# Reshaping a minibinder against rodent speckle-type POZ protein-like

A tyrosine on a helix of the target, rodent speckle-type POZ protein-like, offered the starting minibinder both a ring to lean on and a hydroxyl capable of hydrogen bonding. All structures here were computed, and every verdict on binding describes the quality of a predicted interface, untested by experiment.

Target sequence: MLVQTQPKKKGELTRTQGSKKNRVEISDMDPEVFKEMIYFMYTGKAPNLGIMATELLEAATRFGLERLKLMCENHLCSNLSVENAVEILILADLHSAHQLKTRTLDFINFHVSDILETSEWKAMVVSHPHLVAEAYHSLVSMQCAFMVPPCKRVRLS

Starting binder, 92 residues: GMSYAEQLRQLRREVVEAEDNGEDFDLRDADRRVIDIVRRYLADRRGGEPSADVWDELIYVLIAIVEYNENADLLDEEEREEFAEELVELLQ

In silico complex, binder last:
């Protein structure tokens, strides 16, 4: 009865249809990631987050540790680059990391000419066409924002 | 007996039930029971019990203990840090 207040963490079959990897490999968590998560739960601190943010984001999502998830999202956002933006977009979508996803879409659109030419973007057109559609939708919204100011250009970040 | 994952799950149920019923619970004893179960699991490498089941239940019981302490304020920051460090060291 009381145990049943915790079963939400076992929604593996209801997660994403497109990524079997995430639901299958619970036992494959890096021991260092596992230890960091334990330390965070008791202390509120994750001193090694910077070297494991991707893996820790996945772990935090799996166990519902929302503050840790946001810490990982903030770190990944701060380290966005042309080289990693597509990978981070896919990651953010997979884990429903909404803040990270929005920021990554904005980054992609700001650097669109460079990112469109990456092999990662070209692969994503095939593997995740819905994210390509979301990036297009975001770009259209950003273009409309640039056209609004009558006397000067406004830069949004 | 009980598998190691089931031992952790039973402890989780005890903590959750105590919290739901407004009952006192000895969180220091709970922390020591977690350590004991993990230590015995690690020493008992004869196989059979998947580590994923044990580690998942470990996280869930730790969540229950932390949530109880947030409401009851029985363990201070130093005690929580000491336990976390002890458990992390055991998992090395």
């Amino acid at each position: 009865m009381l145990v049943q207040t915790q079963p939400k963490k076992k929604g593996e079959l209801t997660r994403t249809q497109g990524s079997k990897k995430n639901r299958v490999e619970i036992s494959d968590m890096d021991p260092e990631v596992f230890k960091e998560m334990i330390y965070f739960m008791y202390t509120g601190k994750a001193p090694n987050l910077g070297i494991m943010a991707t893996e820790l984001l996945e772990a935090a999502t799996r166990f519902g540790l929302e503050r840790l998830k946001l810490m990982c999202e903030n770190h990944l956002c701060s380290n966005l680059s042309v080289e990693n933006a597509v990978e981070i977009l896919i990651l953010a979508d997979l884990h429903s990391a909404h803040q990270l996803k929005t920021r990554t879409l904005d980054f992609i659109n700001f650097h669109v000419s460079d990112i469109l030419e990456t092999s990662e973007w070209k692969a994503m057109v095939v593997s995740h066409p819905h994210l390509v559609a979301e990036a297009y939708h975001s770009l259209v919204s950003m273009q409309c924002a640039f056209m609004v100011p009558p006397c000067k250009r406004v830069r949004l970040s | 007996g009980m598998s190691y994952a089931e031992q952790l799950r039973q402890l989780r149920r005890e903590v959750v039930e105590a919290e739901d019923n407004g009952e006192d619970f000895d969180l220091r004893d709970a922390d020591r029971r977690v350590i004991d179960i993990v230590r015995r699991y690690l020493a008992d490498r004869r196989g059979g019990e998947p580590s994923a089941d044990v580690w998942d239940e470990l996280i869930y019981v730790l969540i229950a203990i932390v949530e109880y302490n947030e409401n009851a304020d029985l363990l201070d920051e130093e005690e929580r840090e000491e336990f976390a460090e002890e458990l992390v060291e055991l998992l090395q």

That tyrosine, Y42, was surrounded by the binder's D31, L62, V66, R80, F83 and A84. The binder's third helix also covered target F34, M37, I38, M41 and F63, while its fourth ran past target K35 and Y39. Each variant carried replacements in the binder and was compared with the reference, the best design up to that point.

## W55→E and Y60→D

These two third-helix replacements weakened predicted binding and were dropped. E55 still met target F34 and reached I26, but D60 lost the tyrosine's contact with target F63. The binder shifted, its E81 trading a hydrogen bond to target Y39 for a salt bridge to K45. Carboxylates probably made poor substitutes for rings on this nonpolar surface.

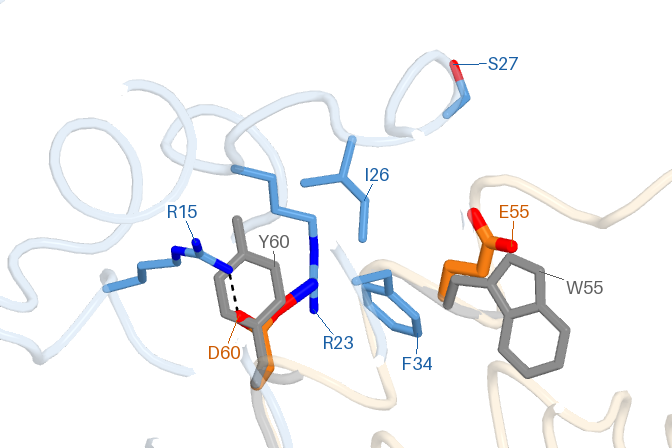
W55→E and Y60→D near target I26 and F34, with old side chains gray, new ones orange and target residues blue. These views use one predicted model apiece and draw its polar contacts as dashes; some don't hold up in repeat predictions, and the text doesn't count them.

## L74→E

Predicted binding was stronger with L74→E, and this variant became the reference. Neither side chain at this loop position made steady contact with the target. Glutamate may suit an exposed loop, but the contacts did not explain the gain.

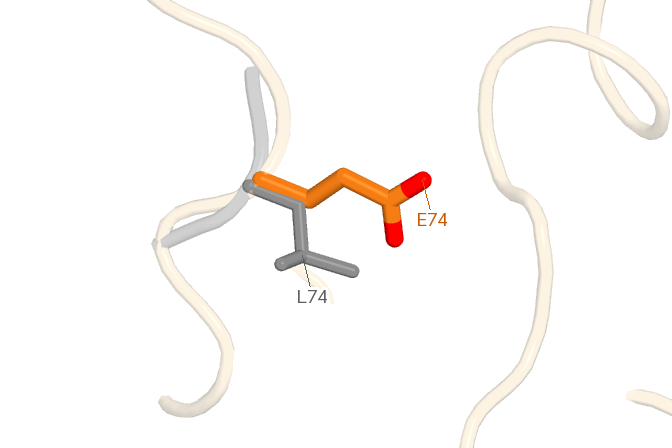
L74→E, with no target residue close enough to draw.

## R80→K and A84→V

Together, these fourth-helix replacements strengthened predicted binding, and both were kept. K80 stayed against target Y42 but lacked the arginine's hydrogen bond to its backbone. V84, like the alanine, touched target Y39 and Y42. In the adjusted pose, binder D31 rested against Y42 and binder E81 left target T43. Valine may have filled the space beside the tyrosines more fully, though neither replacement was tested alone.

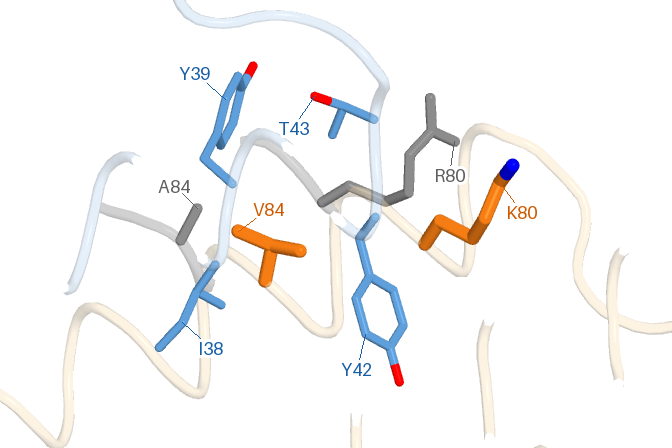
R80→K and A84→V beside target Y39, Y42 and T43.

## L91→I

L91→I left predicted binding about the same, so the reference stood. The pose moved, but either isomer on the fourth helix lay against target F34, apparently offering similar nonpolar cover.

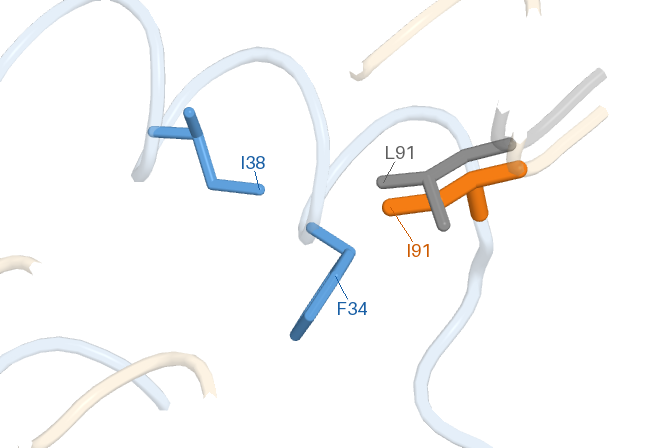
L91→I with target F34 and I38.

## R12→F, A52→Y and V88→A

This trio made predicted binding much weaker and was discarded. Position 12 had no steady target contact before or after. Y52 exchanged the alanine's contact with target K10 for packing and a hydrogen bond at S27, while A88 only grazed target K35, which valine had covered. The shifted binder also lost D56's salt bridge to target R62 and I59's contact with target I38. Those losses plausibly outweighed the new bond.

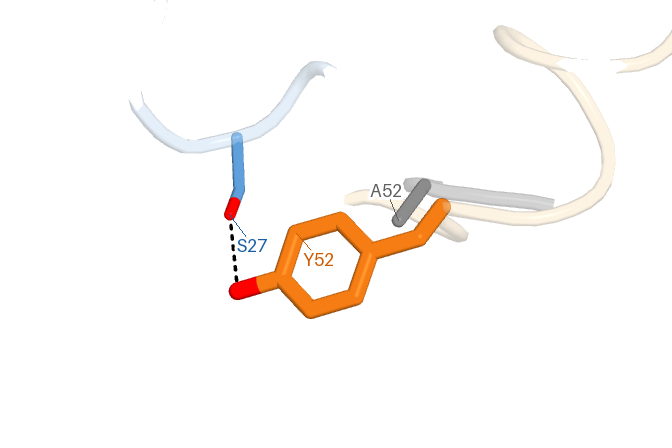
A52→Y beside target S27.

## W55→I and I59→W

Predicted binding fell sharply with this pair, and neither was retained. I55 preserved contact with target I26 and F34. W59 kept target M37, M41 and F63 and reached L65, but gave up F34 and I38. Binder D56, Y60 and I63 parted from target R62, F63 and L65 respectively, although binder E81 gained a salt bridge to target K45. A bulky ring in the middle of the helix may have levered its neighbors away.

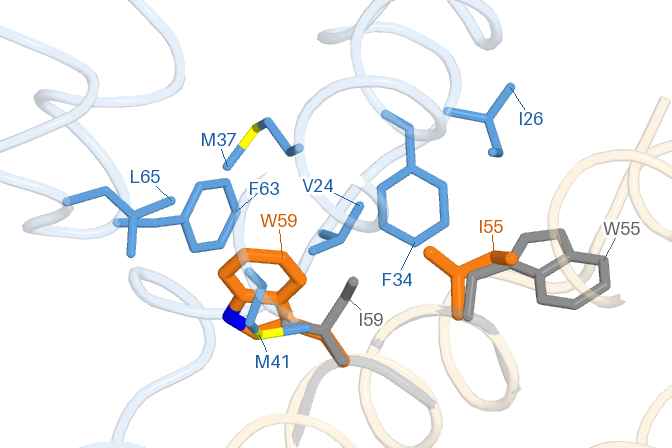
W55→I and I59→W among target I26, F34, M37, M41, F63 and L65.

## I59→A

On its own, I59→A gave weaker predicted binding, leaving the reference unchanged. Isoleucine had spanned target F34, M37, I38, M41 and F63, whereas alanine reached only F63. In this pose, its methyl group probably left the hydrophobic patch underfilled.

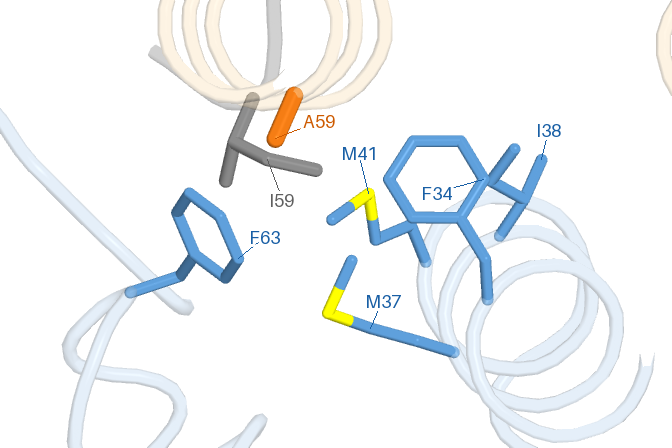
I59→A facing target F34, M37, I38, M41 and F63.

## E19→A and L62→F

The variant combining E19→A and L62→F was predicted to bind much more weakly and was set aside. Position 19, on the first helix, had no stable target partner in either form. F62 met the same target residues as leucine, I38, M41 and Y42, but the binder moved and its W55 left target I26. The rigid ring may have fitted poorly, though the contacts hardly explained so large a drop.

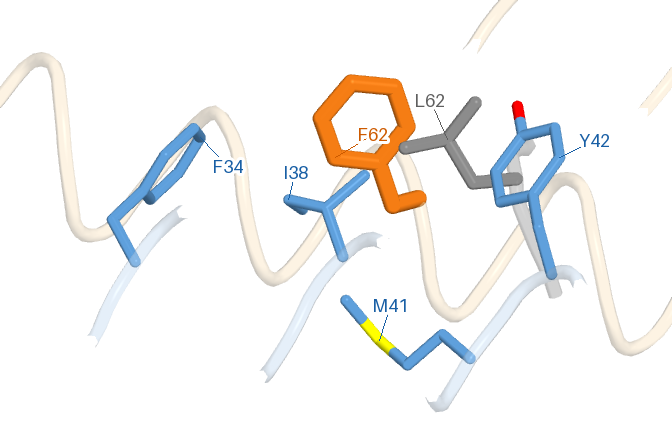
L62→F with target F34, I38, M41 and Y42.

## D56→Q and K80→I

Far weaker predicted binding ruled out this pair. D56 had formed a hydrogen bond to target S27 and a salt bridge to R62, and K80 had lain against target Y42. The variant could not be placed reliably, so its contacts were unknown. Neutral glutamine cannot form a salt bridge, which may have contributed.

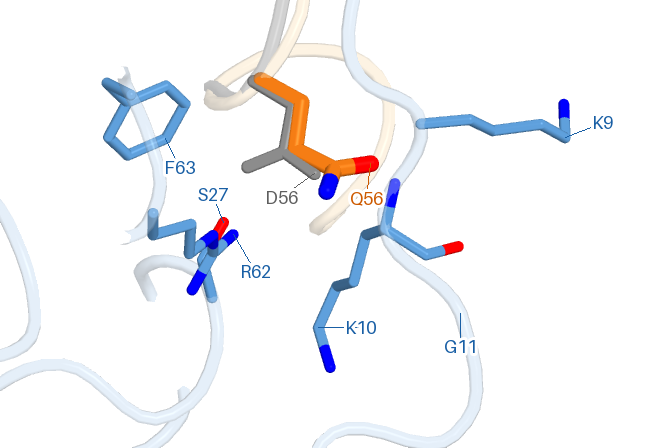
D56→Q laid onto the earlier pose, near target S27, R62 and F63.

## I59→A, F83→M and L91→I

With these three replacements, predicted binding grew stronger, and all entered the reference. A59 touched target F34 and F63, a smaller footprint than isoleucine's. M83 took over the phenylalanine's contact with target Y42, and I91 reached target K35 as well as F34. Binder D31 stopped packing against Y42.

I59→A alone had been unfavorable and L91→I alone neutral, so context mattered. Flexible methionine perhaps let the helices settle in a way that suited alanine, but F83→M was never isolated.

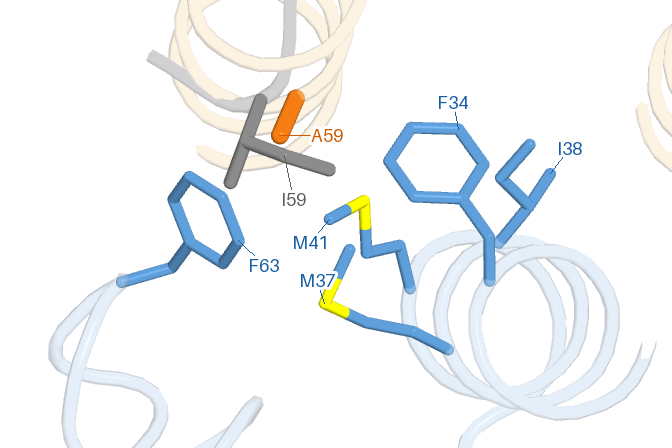
I59→A amid target F34, M37, I38, M41 and F63.

## I65→V

Trimming I65 to valine weakened predicted binding, so isoleucine stayed. Both side chains merely brushed target Y42 from the third helix. The pose changed, but the contacts offered no clear cause.

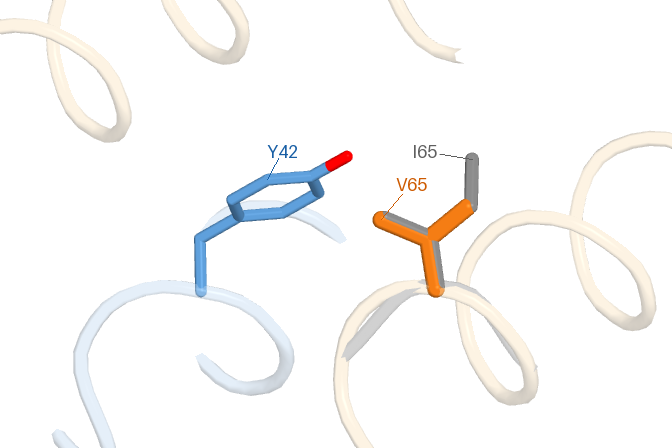
I65→V near target Y42.

## L87→M

L87→M lowered predicted binding strength and was not adopted. Methionine maintained the contact with target I38, but the binder shifted and its L62 lost target M41. Branched leucine may have braced this region better than an unbranched chain.

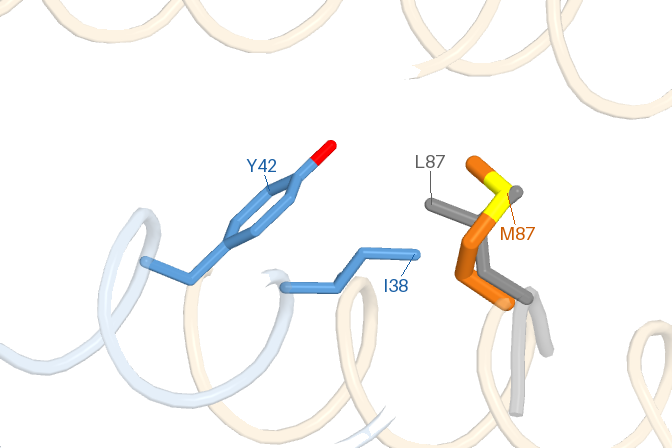
L87→M beside target I38 and Y42.

## D31→Y and V88→K

Predicted binding was far weaker after these replacements, and the reference held. D31 had hydrogen-bonded to target Y42 from the second helix, and V88 had rested on target K35. No trustworthy pose emerged for the variant. Crowding near Y42 and repulsion between the lysines were both possible causes.

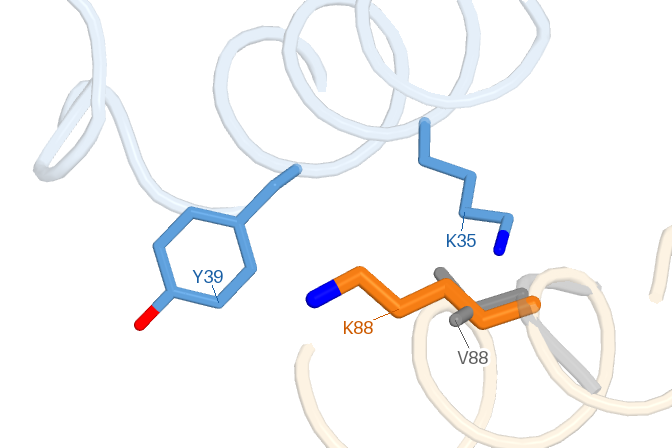
V88→K laid onto the earlier pose, near target K35 and Y39.

## L62→F, K80→E and L87→S

This combination greatly weakened predicted binding and was abandoned. In the reference, L62 had touched target I38, M41 and Y42, with K80 also on Y42 and L87 on I38. The variant's placement was too uncertain to read contacts from. Added bulk, a reversed charge or a small polar side chain could each have disturbed that cluster.

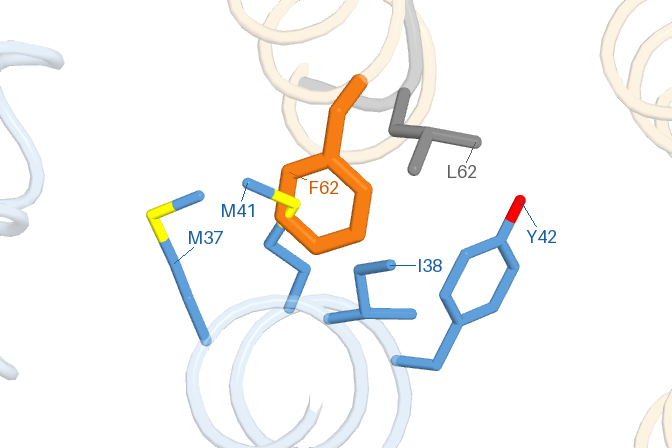
L62→F laid onto the earlier pose, with target M37, I38, M41 and Y42.

## Y60→E and L75→M

The pair yielded weaker predicted binding and was not carried forward. E60 scarcely reached target F63, where tyrosine had packed, and loop position 75 remained at the fringe of target Y42. Binder L87 lost target I38 as the pose moved. As with Y60→D, the loss of ring packing was a plausible cause, though neither acid was tried alone.

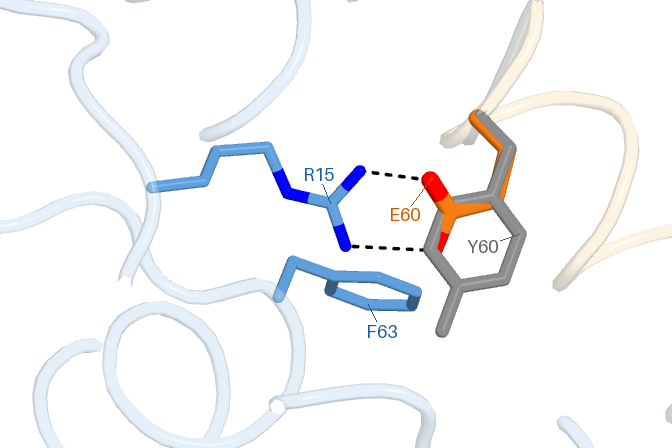
Y60→E near target R15 and F63.

## W55→L

W55→L alone made predicted binding much weaker, and tryptophan was retained. Leucine still touched target F34, but the binder shifted and its A59 lost that ring. The broad indole probably helped seat the third helix in a way the smaller side chain could not.

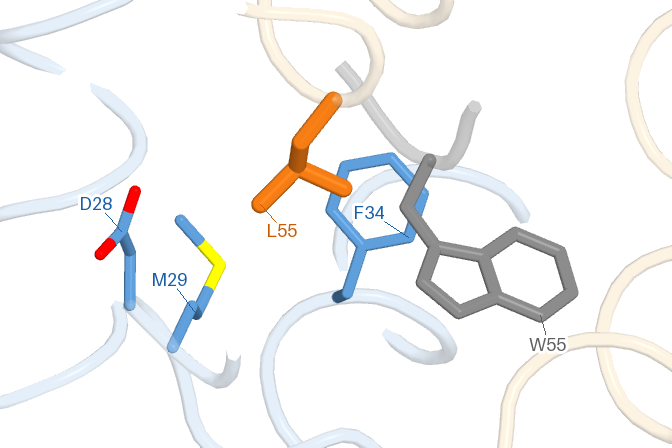
W55→L with target D28, M29 and F34.

## The final design and what the target favors

The best design combined I59→A, L74→E, R80→K, F83→M, A84→V and L91→I. Its predicted binding was much stronger than the starting binder's, and its interface was modelled with confidence.

Final binder: GMSYAEQLRQLRREVVEAEDNGEDFDLRDADRRVIDIVRRYLADRRGGEPSADVWDELAYVLIAIVEYNENADELDEEEKEEMVEELVELIQ

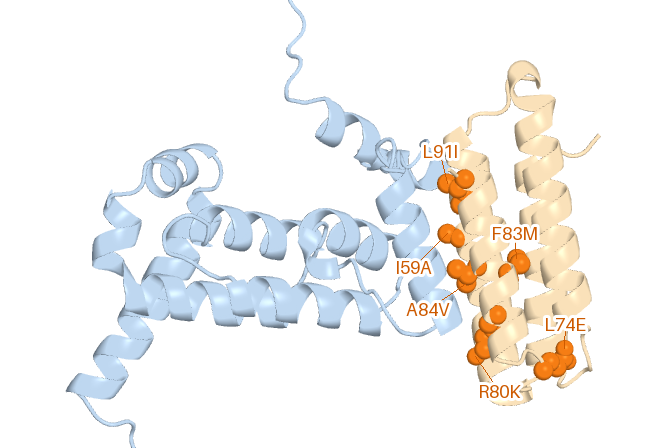
The final complex, with the target pale blue, the binder pale orange and side chains that differ from the start as orange spheres.

The predictions favored a mostly nonpolar face built from the binder's third and fourth helices. On the third, that meant a broad aromatic W55 against target F34, Y60 against target F63, and aliphatic L62, I63 and V66 around target M41, with acidic D56 paired to target R62. On the fourth, K80, M83 and V84 enclosed target Y42, which also hydrogen-bonded to binder D31. Branched L87, V88 and I91 covered target I38, K35 and F34. Away from the interface, glutamate was preferred to leucine at binder position 74.

The predictions argued against leucine at binder position 55, valine at 65 and methionine at 87, and favored alanine at 59 only alongside M83 and I91. Less certainly, because these came in combinations, they disfavored acids at 55 or 60, large rings at 59 or 62, and loss of the carboxylates at 31 or 56.